An asparagine on one of the target's helices offers hydrogen-bonding partners to two loops of a nanobody at once. The target is a DUF2293 domain-containing protein from Rhizobium, and the site also presents leucines, a histidine and several charged side chains. All structures and binding outcomes here come from computed models, not from measurement.

Target sequence: MPKYTVDKVSDHIRKHHPRCPEFAVNFFAAEVAKKKWRGASIGKAVGITMQNYLRHNMTRYEGLLLAGVSREDARRLVKPKIDRMIRSWR

Starting nanobody: QVQLQESGGGLVQPGGSLRLSCAASGFTFSDYSMSWVRQAPGEGREWVSSINFDGSKKYYADSVKGRFTIARDNVKNTLYLLMDSLKSDDTAVYYCARFDGDTDSFSWGQGTQVTVSS

A model of the two together, with the target as the first chain:
């Protein structure tokens, strides 16, 4: 069950998301490195980590949940903003 | 252990102002979005406002836009709600909340009572 090093994750992010700011690269690499990943490649681990962080911190997702919107619907409503943010790092 | 403690509630006249505080401990406060929720007697909980980890994004329910301001101080680990132009409809217990990804649910404080009466 792989646990990825900060250096390997940082290198992966810089290669695949070259416009991602350095502070964000360091943050995401640290977050990925904290976990043991069950059946996930480094690319999948990075993707999950980016999406989870952005959803909770850069969208109104938590407000939608607290307003009674289902998890499925709240995720769908905020997904386009998450996708645009990640694409901006390509 | 996540701990959230609200304070600053009280009795005010319509048109008045209050500042609510939520002291946070047991987690790295500056890594998390925070929210205010309120509950009037006999009613369901109503989302009021949310703020992201560094305060750069703020969200408000339509019922409070222009009257309430959410803020945070990541040095003091404190969440705030500045309430202006208070109305009787704002009477409620106010709670601060943090999302817990491990349990896929929210942690809550014990609440602070705001009563707006003429």
């Amino acid at each position: 069950m792989p646990k990825y090093t900060v250096d390997k994750v940082s290198d992966h992010i810089r290669k695949h998301h070259p416009r991602c700011p350095e502070f964000a690269v360091n943050f995401f690499a640290a977050e990925v490195a904290k976990k043991k990943w069950r059946g996930a490649s480094i690319g999948k681990a990075v993707g999950i980590t980016m999406q989870n962080y952005l959803r909770h911190n850069m969208t109104r997702y938590e407000g939608l949940l607290l307003a009674g919107v289902s998890r499925e619907d709240a995720r769908r409503l905020v997904k386009p903003k998450i996708d645009r943010m990640i694409r901006s790092w390509r | 252990q996540v701990q959230l403690q609200e304070s600053g509630g009280g009795l005010v006249q319509p048109g008045g102002s209050l500042r609510l505080s939520c002291a946070a401990s047991g987690f790295t406060f500056s890594d998390y979005s925070m929210s205010w929720v309120r509950q009037a007697p006999g009613e369901g909980r109503e989302w009021v406002s949310s703020i992201n980890f560094d305060g750069s994004k703020k969200y408000y329910a339509d019922s409070v836009k222009g009257r309430f301001t959410i803020a945070r101080d990541n040095v003091k680990n404190t969440l705030y709600l500045l309430m202006d132009s208070l109305k009787s409809d704002d009477t409620a217990v106010y709670y601060c909340a943090r999302f817990d990804g491990d349990t896929d649910s929210f942690s809550w404080g014990q609440g602070t009572q705001v009563t707006v009466s003429s």

Residues are numbered sequentially along each chain, not by an antibody scheme. The asparagine is target Asn57, held by binder Ser33 in CDR1 and binder Asn52 in CDR2. Each variant is compared with the baseline, the best design so far, and its substitutions are kept only if it improves on that design.

The first variant changes two CDR3 residues, Phe99 to Trp and Phe106 to Asn. Phe99 rests against target His56 and Glu62, and Phe106 against target Glu62, Leu65 and Leu66. The predicted effect is to reduce binding. No reliable pose emerges, so crowding at 99 and lost hydrophobic contact at 106 both remain possible causes.

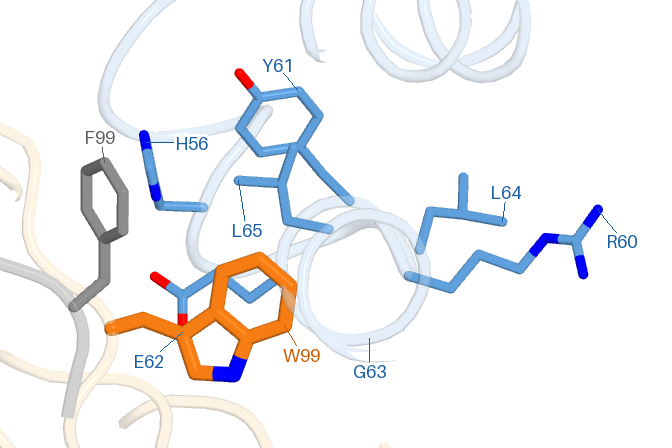
Phe99 to Trp, overlaid on the baseline pose near target His56 and Glu62, with the old side chain gray, the new one orange and target residues blue. The close-ups each come from a single predicted structure, whose polar contacts are dashed; the discussion ignores those that don't recur across predictions.

In CDR1, Ser33 to Asn replaces a residue that hydrogen-bonds to target Asn57 and the backbone of target His56. Computationally, this binder compares unfavorably with the baseline. Its placement is uncertain, but a longer side chain probably cannot fit where the serine hydroxyl does.

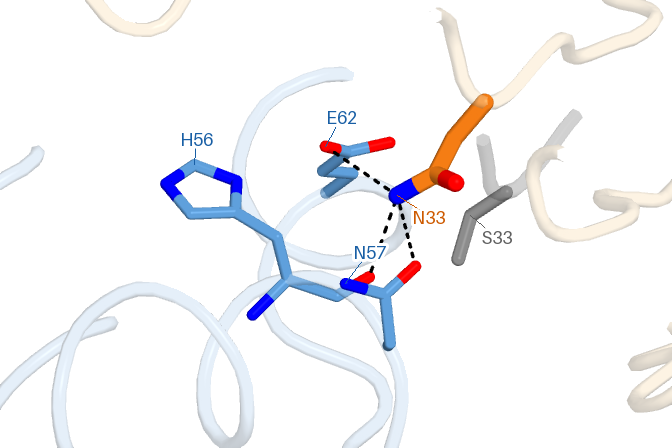
Ser33 to Asn beside target His56, Asn57 and Glu62.

Next come Ser35 to Val in CDR1 and Asp104 to Tyr in CDR3. Ser35 grazes target Leu66, while Asp104 forms a salt bridge with target Arg71. The modelled outcome is a large decline, with no dependable pose. Losing the charge pair is a plausible cause, though valine may contribute.

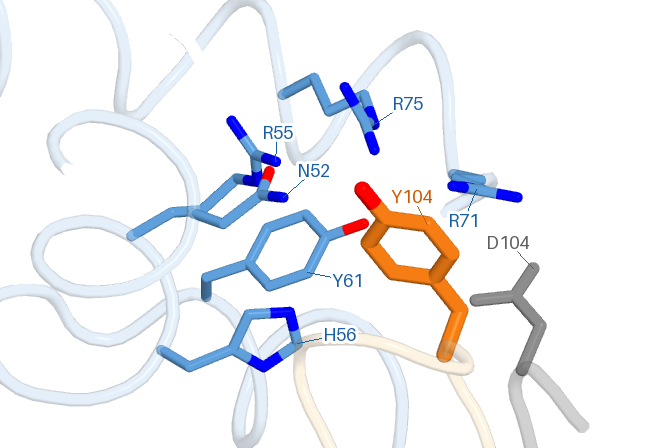
Asp104 to Tyr, overlaid on the baseline pose near target Tyr61, Arg71 and Arg75.

Phe99 to Lys puts a positive charge in place of the ring lying against target His56 and Glu62. Against the baseline, the variant is predicted to bind far more weakly. The model cannot place it with confidence. A nearby glutamate does not guarantee a salt bridge, and burying a long, charged side chain may be costly.

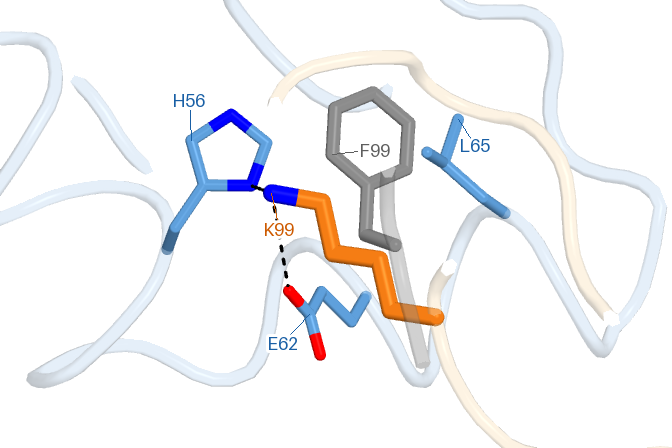
Phe99 to Lys beside target His56, Glu62 and Leu65.

Phe99 to Ala cuts that same ring, next to target His56 and Glu62, back to a methyl group. What this does to predicted binding is improve it, and the variant becomes the baseline. Ala99 still touches Glu62, while binder Asp104 gains hydrogen bonds to target His56 and Tyr61 and packs against that tyrosine. Removing bulk seems to let another part of CDR3 settle onto the target.

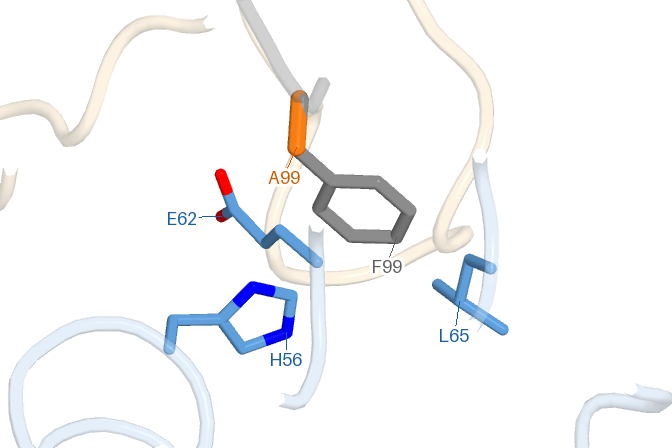
Phe99 to Ala beside target His56, Glu62 and Leu65.

In CDR2, Phe53 to Met is paired with Tyr59 to Ser. Phe53 contacts target Tyr53 and Asn57, and Tyr59 lies along target Thr59 and Arg60. In the calculation, this binder fares worse than the baseline. Met53 keeps both partners and reaches target Phe27, but Ser59 makes no lasting contact. The lost tyrosine packing may outweigh anything methionine adds.

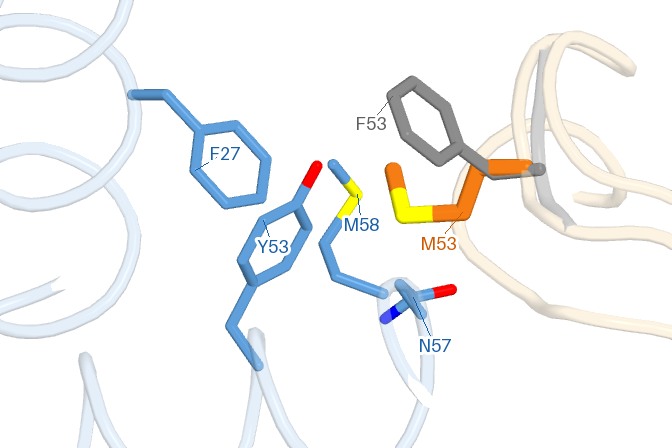
Phe53 to Met beside target Phe27, Tyr53 and Asn57.

Two substitutions are made in CDR3, Ala99 to Ser and Gly101 to Leu. Ala99 touches target Glu62, and Gly101 only brushes target Asn52 and His56. The predicted result is a decline in binding. Ser99 adds a hydrogen bond to Glu62 and Leu101 leans on His56, so the contacts do not explain the loss.

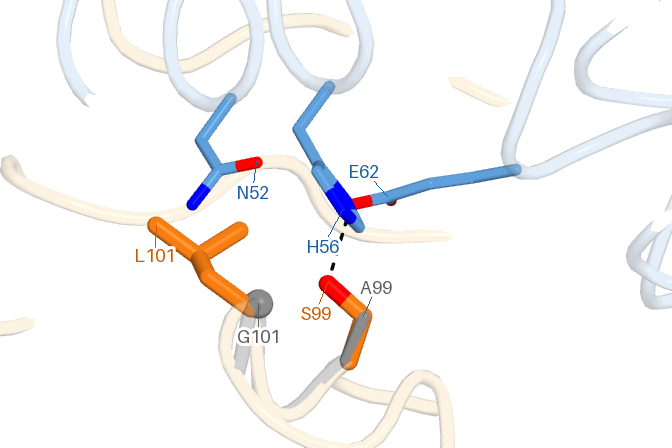
Ala99 to Ser and Gly101 to Leu beside target Asn52, His56 and Glu62.

Now take Asp104 to Leu. In this baseline the aspartate hydrogen-bonds to target His56 and Tyr61, touches Leu65, and forms salt bridges with Arg71 and Arg75. The variant is expected to bind far more weakly, and no trustworthy pose is found. Leucine is similar in shape but has neither charge nor side-chain acceptors, which suggests that the carboxylate is what matters.

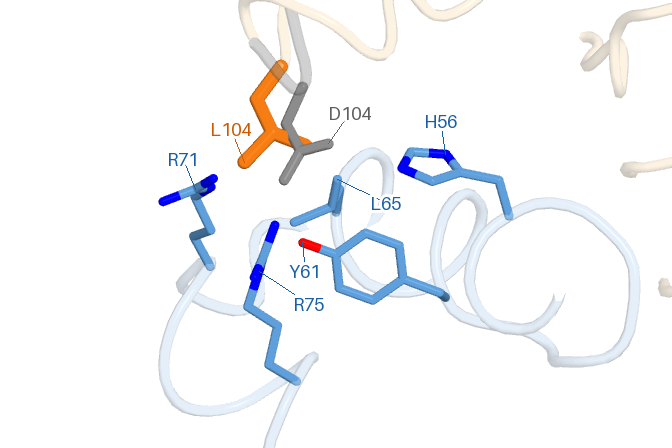
Asp104 to Leu, overlaid on the baseline pose near target His56, Tyr61, Arg71 and Arg75.

Binder Phe53 to Asn swaps the ring against target Tyr53 and Asn57 for a small amide. The computed effect is to improve binding, so Asn53 joins Ala99 in the baseline. It hydrogen-bonds to target Tyr53 and, through its backbone, to Asn57, against which it still packs. This patch appears to suit a polar partner.

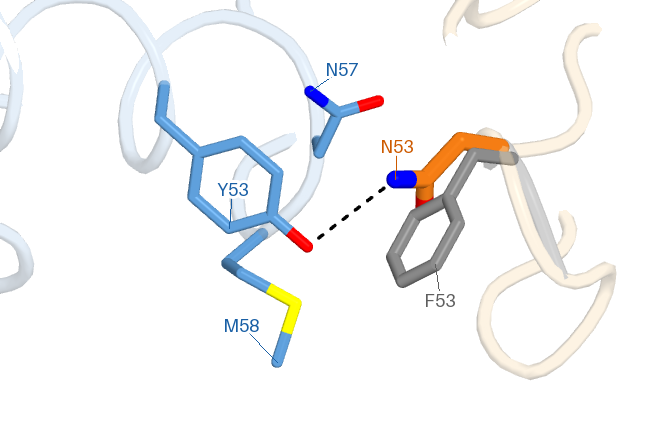
Phe53 to Asn beside target Tyr53, Asn57 and Met58.

Asp104 to Tyr now appears alone, replacing the link to target His56, Tyr61, Arg71 and Arg75. Computationally, it compares very unfavorably with the baseline. There is no settled pose to inspect, but a bulky, neutral phenol presumably cannot stand in for a compact anion beside two arginines.

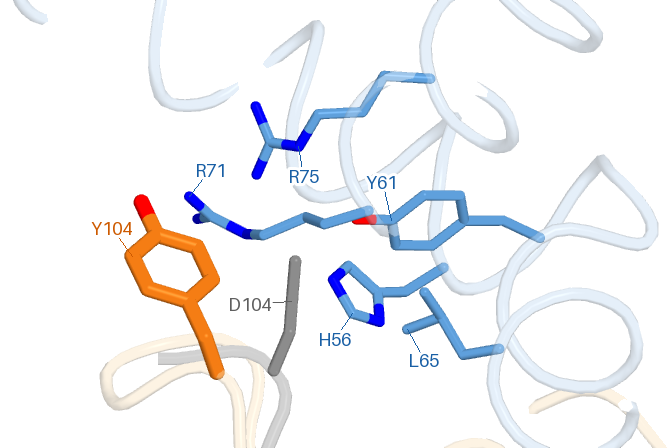
Asp104 to Tyr, overlaid on the baseline pose near target His56, Tyr61, Arg71 and Arg75.

Binder Asn52 to Thr alters a CDR2 residue that lies against target Asn57 and hydrogen-bonds to its backbone. The outcome for predicted binding is a steep decline. Thr52 touches target Asn57 and Met58 but lacks that bond, and binder Asn53 loses its own backbone bond to Asn57. Threonine is probably too short to reproduce the amide's geometry.

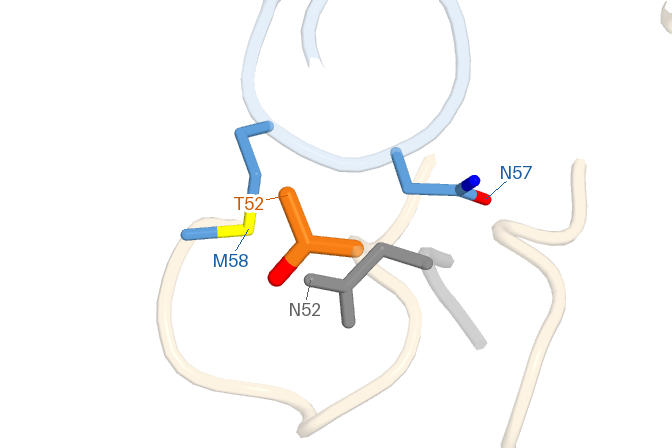
Binder Asn52 to Thr beside target Asn57 and Met58.

Lys57 to Leu in CDR2 comes with Gly101 to Trp in CDR3. Lys57 touches target Met58 and sits near the like charge of target Lys81, while Gly101 has only glancing contact with target Asn52 and His56. The variant is predicted to bind more tightly, and both substitutions enter the baseline. Leu57 keeps the Met58 contact without the charge, and Trp101 spreads across target Asn52, Tyr53, His56 and Asn57. The backbones of binder Asp31 and Ser33 gain hydrogen bonds to Asn57 as that of binder Asn53 loses one. Reduced repulsion, broader packing or both could be responsible.

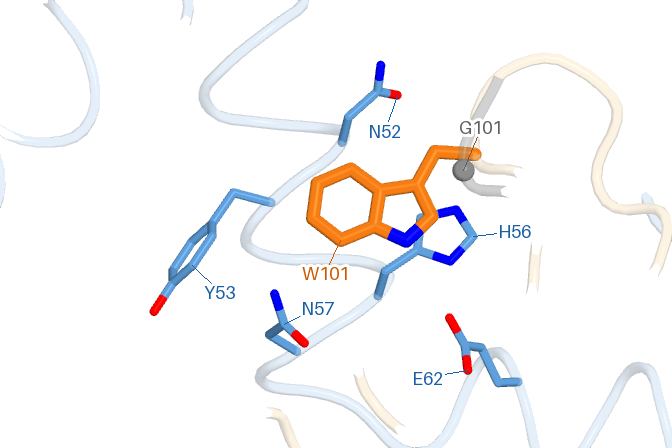
Gly101 to Trp beside target Asn52, Tyr53, His56 and Asn57.

The next variant combines Asn53 to Phe with Trp101 to Leu. Binder Asn53 now simply rests on target Asn57, while Trp101 covers the patch just described. The modelled effect is to reduce binding. Phe53 still meets Asn57, but Leu101 reaches only His56. Binder Asp31 also loses its bond to Asn57, and binder Asn52 its packing there. The smaller footprint at 101 is a likely contributor, though the pairing prevents a firm assignment.

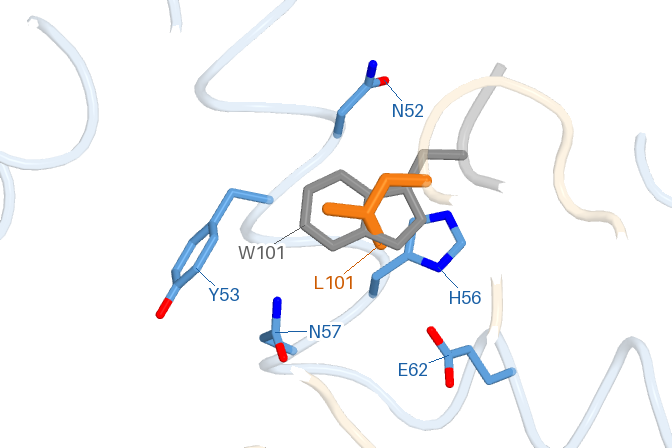
Trp101 to Leu beside target Asn52, Tyr53, His56 and Asn57.

Asn53 to Asp places a negative charge on the binder side chain adjoining target Asn57. Computationally, it binds comparably to the baseline, which keeps Asn53. Asp53 touches target Tyr53 and Asn57 and hydrogen-bonds to the tyrosine. The cost of taking a charge out of water may offset that bond.

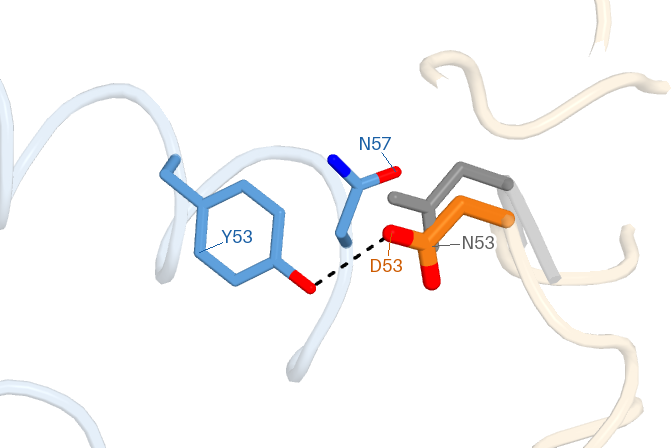
Asn53 to Asp beside target Tyr53 and Asn57.

In CDR1, Tyr32 to Ala removes a ring from a residue that hardly meets target Asn57. The predicted outcome is a decline. Ala32 is just as marginal a contact, and binder Asp31 loses its backbone bond to Asn57, although Trp101 gains hydrogen bonds to target His56 and Glu62. The tyrosine may act indirectly, by supporting the loop's shape.

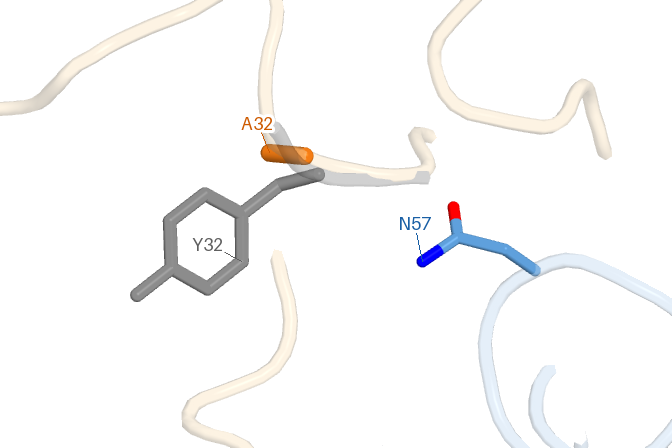
Tyr32 to Ala beside target Asn57.

Ser35 to Phe enlarges a CDR1 residue that skims target Glu62 and Leu66. Set against the baseline, the variant is predicted to bind far more weakly. It has no well-defined pose, and the ring may simply lack room.

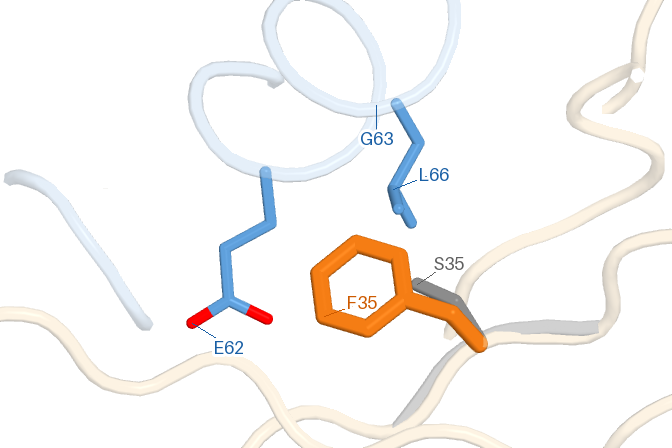
Ser35 to Phe, overlaid on the baseline pose near target Glu62, Gly63 and Leu66.

The best design therefore carries Phe53 to Asn, Lys57 to Leu, Phe99 to Ala and Gly101 to Trp. Its interface is modelled with confidence, and its predicted binding is far better than that of the starting nanobody.

Final sequence: QVQLQESGGGLVQPGGSLRLSCAASGFTFSDYSMSWVRQAPGEGREWVSSINNDGSLKYYADSVKGRFTIARDNVKNTLYLLMDSLKSDDTAVYYCARADWDTDSFSWGQGTQVTVSS

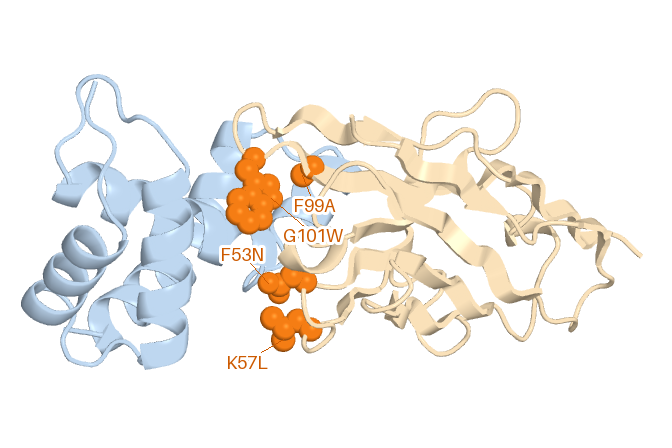
The final complex, with the target pale blue, the binder pale orange and the side chains that differ from the start as orange spheres.

For this target, the predictions favor two polar anchors. One is binder Asp104, whose carboxylate meets target His56, Tyr61, Arg71 and Arg75. The other is binder Ser33 and Asn52 around target Asn57, with a small polar residue, Asn or Asp, at binder position 53. They also favor Ala at 99 and, as a pair, a broad aromatic at 101 with an uncharged Leu at 57. Binder Val37, Trp47, Phe106 and Trp108 form a hydrophobic cover over target Leu66, and binder Tyr59 lies on target Thr59 and Arg60, though none of these is varied alone.

The predictions argue against neutral replacements for binder Asp104, large side chains at 35 or 99, and removing the Tyr32 ring. They also warn against seemingly conservative swaps at 33 and 52, where hydrogen bonds to the target backbone appear to need a side chain of just the right reach.